The starting design is a 64-residue minibinder whose two helices lie across the β-strands of its target, a SnoaL-like domain-containing protein. Nothing here is measured in a laboratory: structures and outcomes alike are computed.

Target sequence: MGSSNDPTSAAAKAANKPTPVVETDLNPANLSPQKNVVRRFYKDMWDKHDTSIVPDLIHPDFTFRGSLGPVLVGHAEFASYVRWLTGVLDSYTSDILDLVEEGSKVVGKLRFHGIQKGHLFGQPPTEEWVWWIAAAIFTFEDGKIKDLWVLGDVYGLVGRLKKSDSEIEFVADGAV

Starting design: MLTEEERKDYEAAFRFQEDDFEEMMEELKQLAKKSGSKEMKKALKEIMRIMKAILEQYKEFLKQ

A model of the two together, with the target as the first chain:
Amino acid sequence: MGSSNDPTSAAAKAANKPTPVVETDLNPANLSPQKNVVRRFYKDMWDKHDTSIVPDLIHPDFTFRGSLGPVLVGHAEFASYVRWLTGVLDSYTSDILDLVEEGSKVVGKLRFHGIQKGHLFGQPPTEEWVWWIAAAIFTFEDGKIKDLWVLGDVYGLVGRLKKSDSEIEFVADGAV
Amino acid sequence: MLTEEERKDYEAAFRFQEDDFEEMMEELKQLAKKSGSKEMKKALKEIMRIMKAILEQYKEFLKQ
Repeated sequence: MGSSNDPTSAAAKAANKPTPVVETDLNPANLSPQKNVVRRFYKDMWDKHDTSIVPDLIHPDFTFRGSLGPVLVGHAEFASYVRWLTGVLDSYTSDILDLVEEGSKVVGKLRFHGIQKGHLFGQPPTEEWVWWIAAAIFTFEDGKIKDLWVLGDVYGLVGRLKKSDSEIEFVADGAV
Repeated sequence: MLTEEERKDYEAAFRFQEDDFEEMMEELKQLAKKSGSKEMKKALKEIMRIMKAILEQYKEFLKQ
């Protein structure tokens, strides 16, 4: 054994992953135009680290209130935020659990996760999977996201960062 | 005892206060009232339930 390819080590890391989930139907042919913008926002921008498509999806007068960090205004601030968070969380993934549309609004039930490779909330890199649940309200104007308001399980995330994640469950998931 | 960096992170984690969660849940309630679909109303109520659970977890964290 001349390397760190220990199967026990790989299995232990794999066991530190969030519980598998089933995403909502994300086939573009089955989604409204606004839901398709949200799909691309997560699957093409966030999950692929591709901020070049920000102008395609996001209104120039965009405002963002996220679970992490300050209120952001406009494309440049938001693109910087995306690059920062995806740098802190390796393999960052957005699970789209549900999308509900009413008028110019799309509401998302979401789970975010990744491997903590940078400092987050003052915690040094753990090299472990971390995750949190959130709800988001997207408000559209002219076919683009004009405002995004995300409230997430930040306190549960902080607790998981400070303790063994494998022992911490999100209470709301247990109630489903 | 919290370090200075831990205190800043703790304060950031509390940036979202109870009022923010209650405000979003009220917005979701209004959207559910506008919806003509039972499926959509059920989905919005599920999201509100999750938000309430997050808020209760936040309140529990504050008691520590």

From the binder's first helix, Phe21, Met24 and Leu28 cover a hydrophobic patch formed by target Val107, Ala135, Ile137, Trp149 and Leu151. The second helix runs from target Val100, past Lys109, to Tyr155. Each candidate carries substitutions in the binder and is compared with the template, the best design up to that point.

The first candidate changes Lys34 to Ser, replacing a first-helix residue that rests against target Glu102. The variant is predicted to be strongly affinity-lowering. Ser34 has no stable partner, and binder Leu44 and Met51 each lose a contact. The missing positive charge beside the glutamate may contribute, though it hardly explains so large an effect.

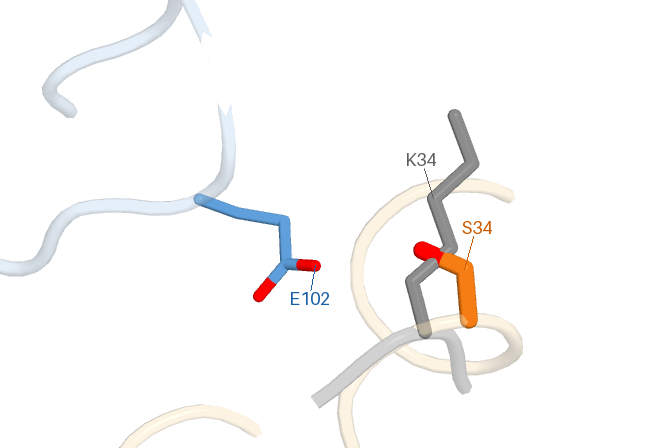
Lys34 to Ser beside target Glu102, with the old side chain in gray, the new one in orange and target residues in blue. In every panel, a dashed line is a polar contact in that particular model; a bond that most other predictions lack is treated as absent in the text.

In the second helix, Gln57 to Asn shortens a side chain that only grazes target Phe170 and Val171. When it is introduced, the modelled complex is about as tight as before. Asn57 hydrogen-bonds to target Asp153 and meets Tyr155, but the binder shifts and gives up contacts elsewhere, which may cancel the benefit.

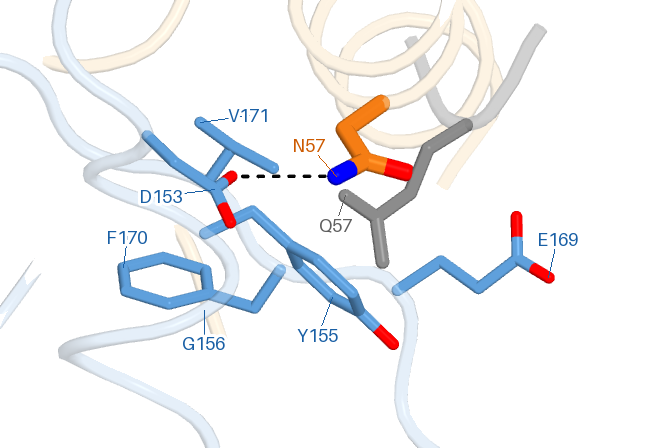
Gln57 to Asn near target Asp153, Tyr155, Phe170 and Val171.

Another candidate combines Leu31 to Met, Lys33 to Ala and Ile54 to Gln. Leu31 lies against target Glu102 and Lys105, Lys33 has no regular partner, and Ile54 touches target Asp153. Adding these substitutions is expected to make binding much weaker. Met31 exchanges target Glu102 for Ile137, Gln54 keeps its neighbour, and binder Asp20 and Phe21 move off target Leu151. That uncovering may be the cost, but no single substitution can be blamed.

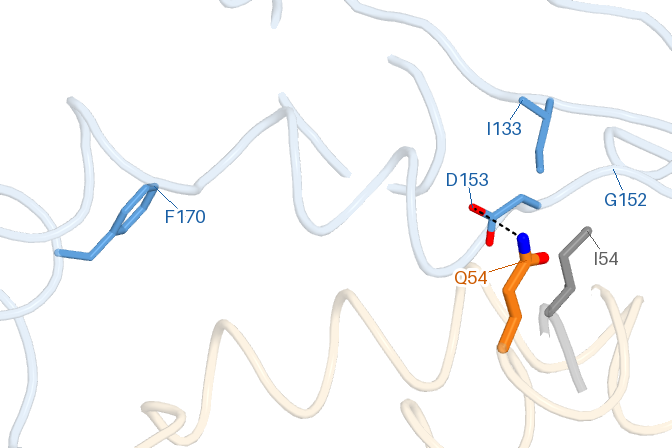
Ile54 to Gln among target Ile133, Gly152, Asp153 and Phe170.

Phe16 to Met, Ala43 to Val and Ile50 to Glu also come together. Phe16 makes no lasting contact, while in the second helix Ala43 brushes target Asp98 and Val100, and Ile50 leans on target Lys109. The set can be thought of as a predicted upgrade to binding, and it becomes the template. Val43 now packs against both its neighbours, and Glu50 forms a salt bridge with target Lys109. Fuller packing and charge pairing are both plausible causes, although neither is tested alone.

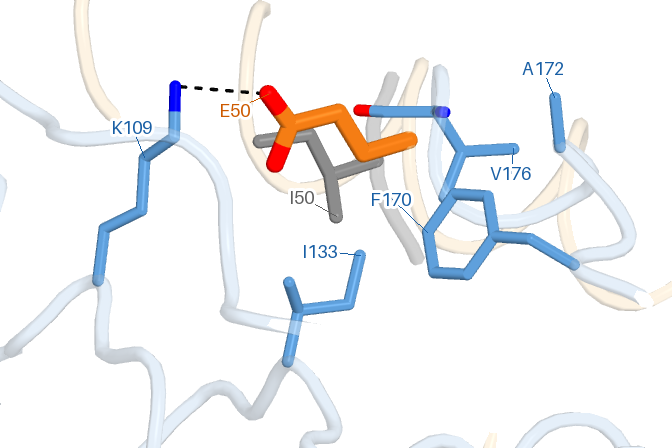
Ile50 to Glu near target Lys109 and Ile133.

On this template, Asp20 to Pro replaces a first-helix residue that sits against target Leu151. The computed consequence for complex formation is a large loss. Pro20 scarcely reaches target Trp149 and Leu151, and the binder moves. Proline lacks a backbone amide hydrogen and probably distorts the helix.

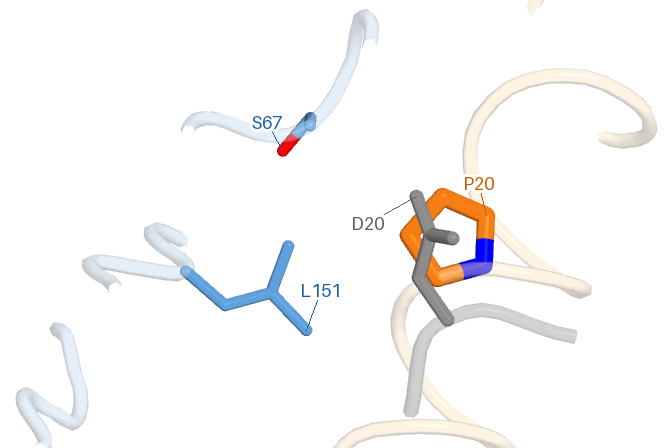
Asp20 to Pro with target Ser67 and Leu151.

Met24 to His alters a residue in contact with target Ala135, Ile137, Trp149 and Leu151. The prediction classes this variant as affinity-lowering. His24 retains only target Ile137 and Trp149, suggesting that a rigid, polar ring fits this hydrophobic surface less well than flexible methionine.

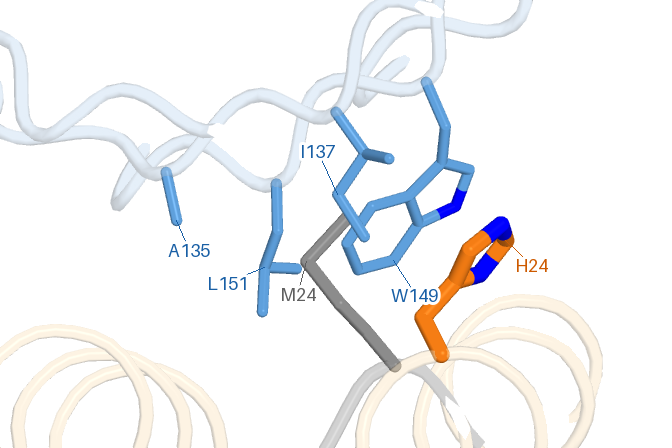
Met24 to His over target Ala135, Ile137, Trp149 and Leu151.

The next candidate joins Glu27 to Leu, Lys34 to Glu and Met51 to His. Glu27 rests on target Ile137, Lys34 now only skims target Glu102, and Met51 lightly touches target Ala135 and Leu151. With all three introduced, the modelled complex is weaker. Leu27 keeps its partner, Glu34 has none, and His51 moves onto target Ile133 and Ala134. A polar ring near the hydrophobic patch may be what displaces the binder, though its effect is not isolated.

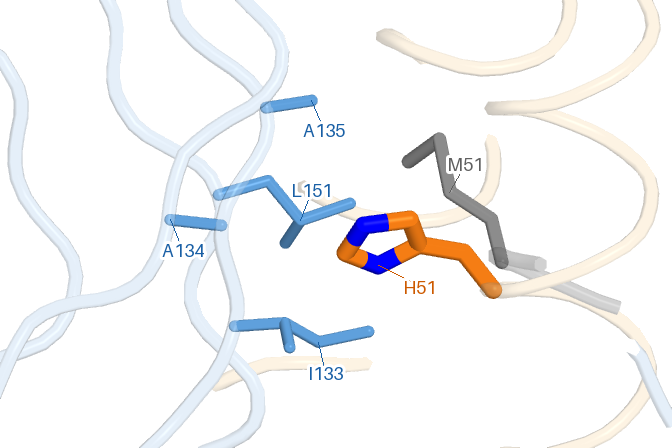
Met51 to His with target Ile133, Ala134, Ala135 and Leu151.

Lys34 to Glu is then made alone, reversing the charge at that glancing contact with target Glu102. It is expected to leave binding about the same. Glu34 finds no stable partner, so the lysine appears dispensable in this template, and the preceding loss more likely arises at binder position 27 or 51. The earlier serine result may reflect the closer lysine contact in the starting design.

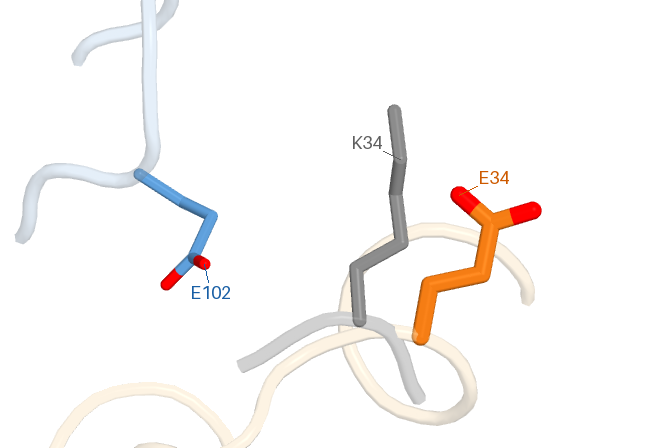
Lys34 to Glu beside target Glu102.

Met24 to Ile, Ala53 to Pro and Tyr58 to Trp change, respectively, the residue over the hydrophobic patch, one without a target partner, and one against target Tyr155. Together they amount to a severe downgrade in predicted binding. Ile24 loses target Ala135 and Ile137, whereas Trp58 keeps its contact. The shorter reach of isoleucine and a proline within the second helix could each be responsible.

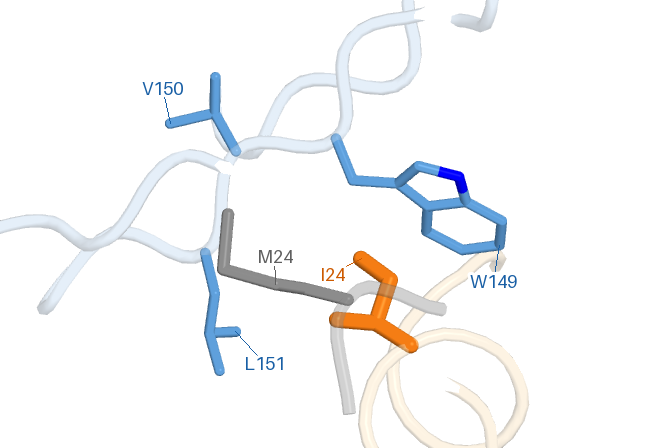
Met24 to Ile near target Trp149, Val150 and Leu151, with the old binder laid onto the new pose.

Ile47 to Asp places an acid where the second helix packs against target Lys109. The predicted consequence is a large loss of binding. The binder can no longer be placed reliably, so no new contacts can be described. Presumably, partly burying a short carboxylate costs more than the nearby lysine can repay.

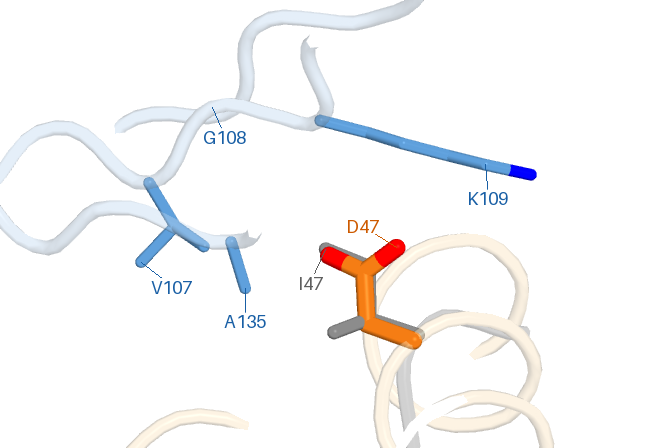
Ile47 to Asp with target Val107, Gly108, Lys109 and Ala135.

Leu44 to Ile reshapes a second-helix side chain lying on target Val100 and Val107. The variant is computed to be affinity-preserving. Ile44 holds neither contact steadily, which suggests that they matter little, or that a new salt bridge from binder Glu46 to target Lys109 compensates.

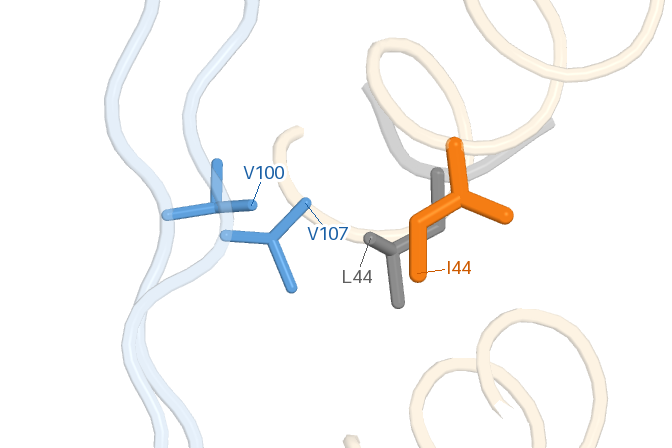
Leu44 to Ile near target Val100 and Val107.

Leu28 to Ile, Leu31 to Ile and Ala53 to Val are made together. Leu28 contacts target Val107 and Ile137, Leu31 contacts target Glu102 and Lys105, and Ala53 has no partner. When they are introduced, the predicted complex is essentially no tighter or weaker. Both isoleucines preserve the old contacts, and Ile31 adds target Val107 and Ile137. Aliphatic residues of equal size seem to be tolerated here.

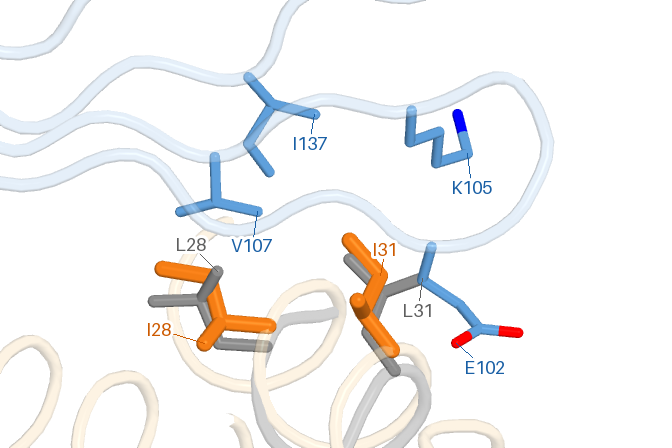
Leu31 to Ile and Leu28 to Ile with target Glu102, Lys105, Val107 and Ile137.

Val43 to Met lengthens the residue set against target Asp98 and Val100. Adding it is expected to weaken binding greatly. Met43 also reaches target Leu99 and Val107, while binder Leu44 loses target Val100. The longer chain may crowd its neighbour, and more contacts evidently need not mean a better fit.

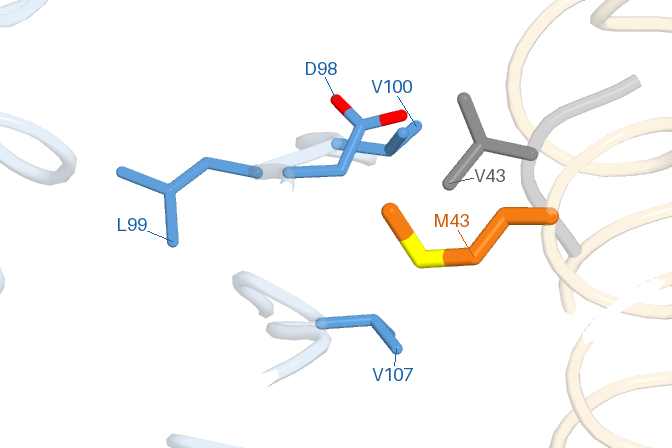
Val43 to Met among target Asp98, Leu99, Val100 and Val107.

A further candidate carries Glu23 to Arg, Val43 to Ile and Tyr58 to Arg. Glu23 touches target Trp149, Val43 target Asp98 and Val100, and Tyr58 target Tyr155. The combination is best read as a major downgrade to modelled binding. Those contacts persist in a shifted pose, but Arg23 comes close to target Arg65. Charge repulsion is a likely contributor, perhaps alongside extra bulk at binder position 43 and the loss of the ring at 58.

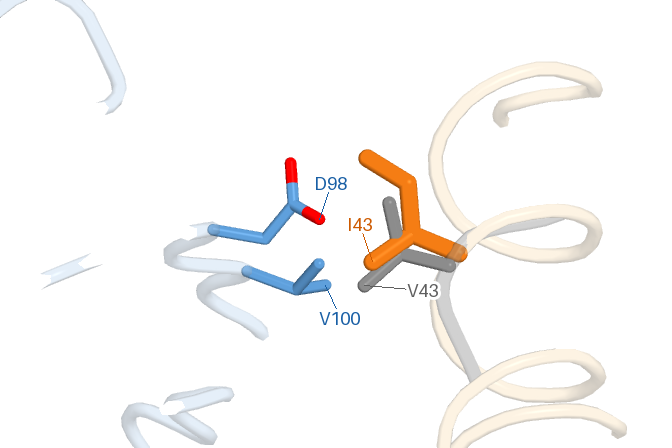
Val43 to Ile beside target Asp98 and Val100.

Leu31 to Pro changes the first-helix residue that meets target Glu102 and Lys105. For complex formation, the computed result is a large loss. Pro31 keeps only the glutamate contact and, as at binder position 20, probably disrupts the helix.

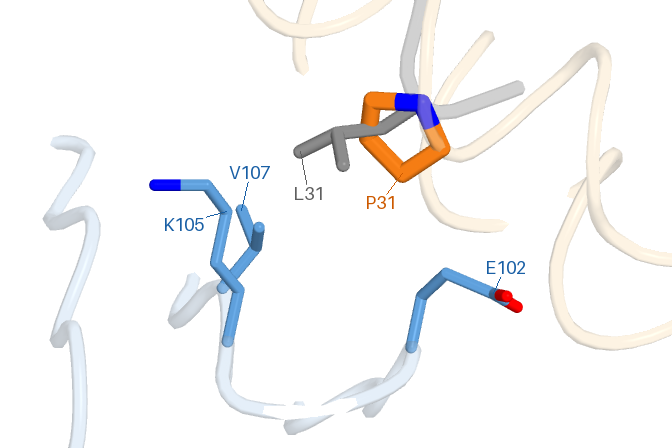
Leu31 to Pro with target Glu102, Lys105 and Val107.

Asp20 to Ile, Leu31 to Phe and Tyr58 to Trp replace residues that touch target Leu151, the Glu102 and Lys105 pair, and Tyr155, respectively. This variant is predicted to lower affinity. Ile20 loses its contact, Phe31 lies on target Lys105, Val107 and Ile137, and Trp58 hydrogen-bonds to the backbone of target Tyr155. Binder Met24 and Glu27 leave target Ile137, so the larger rings may gain their contacts by unseating the first helix.

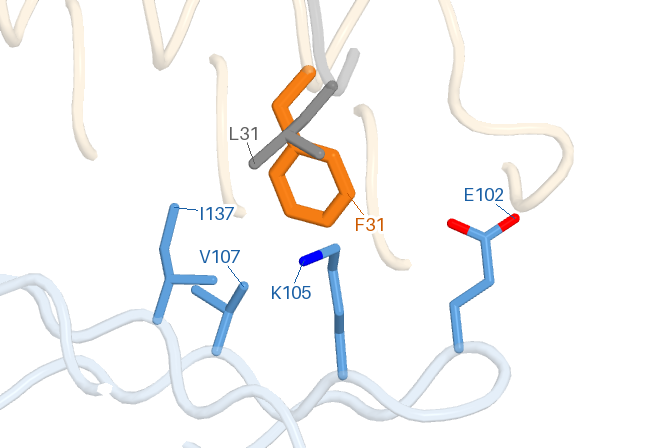
Leu31 to Phe near target Glu102, Lys105, Val107 and Ile137, with the old binder laid onto the new pose.

Ala13 to Leu enlarges a first-helix residue that has no consistent target contact in the template. When it is introduced, the modelled complex is tighter, and the substitution is kept. Leu13 packs against target Phe121. As the binder resettles, its Tyr10 hydrogen-bonds to target Gln123 and the Phe121 backbone, and its Phe14 meets target Val154. The leucine appears to provide a hydrophobic foothold that extends the interface.

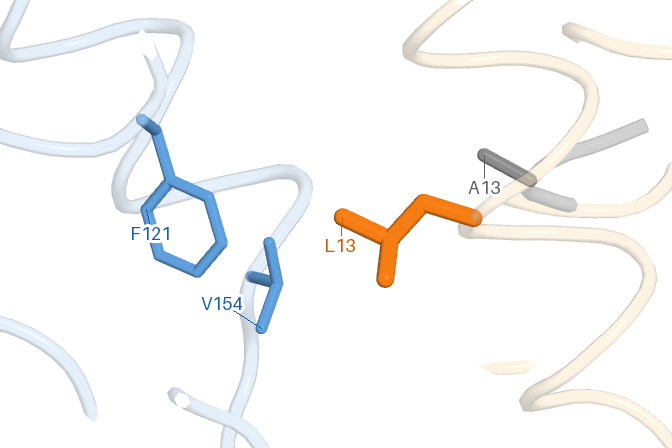
Ala13 to Leu with target Phe121 and Val154.

This candidate is the best overall. It carries Ala13 to Leu, Phe16 to Met, Ala43 to Val and Ile50 to Glu, and its predicted binding is far better than that of the starting design.

Final design: MLTEEERKDYEALFRMQEDDFEEMMEELKQLAKKSGSKEMKKVLKEIMREMKAILEQYKEFLKQ

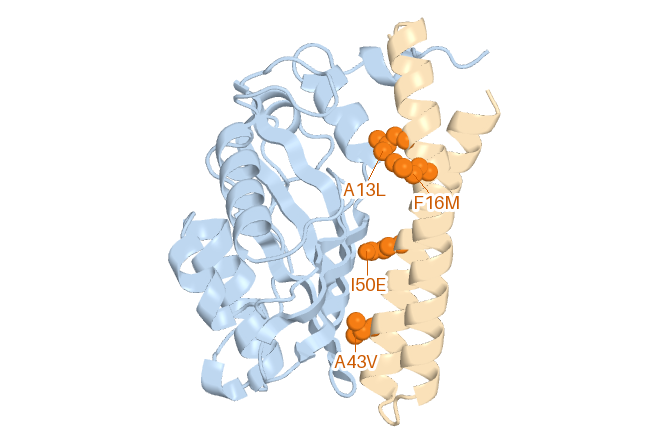
The whole final complex, with the target in pale blue, the binder in pale orange and the side chains that differ from the start as orange spheres.

Against this target, the predictions favor two unbroken helices with a nonpolar centre: binder Phe21, Met24, Leu28 and Met51 over the hydrophobic strands, Ile47 against target Lys109, and leucine or isoleucine at binder position 31. They also favor Leu13 reaching target Phe121, supported by binder Tyr10 and Phe14, with Tyr58 retained against target Tyr155. A compact Val43 on target Val100 and a Glu50 paired with target Lys109 are favored as part of a set, while binder positions 44 and 57 accept conservative changes. The predictions argue against proline in the helices, histidine at 24, aspartate at 47 and methionine at 43, and, less certainly, against serine at 34 or a positive charge near target Arg65.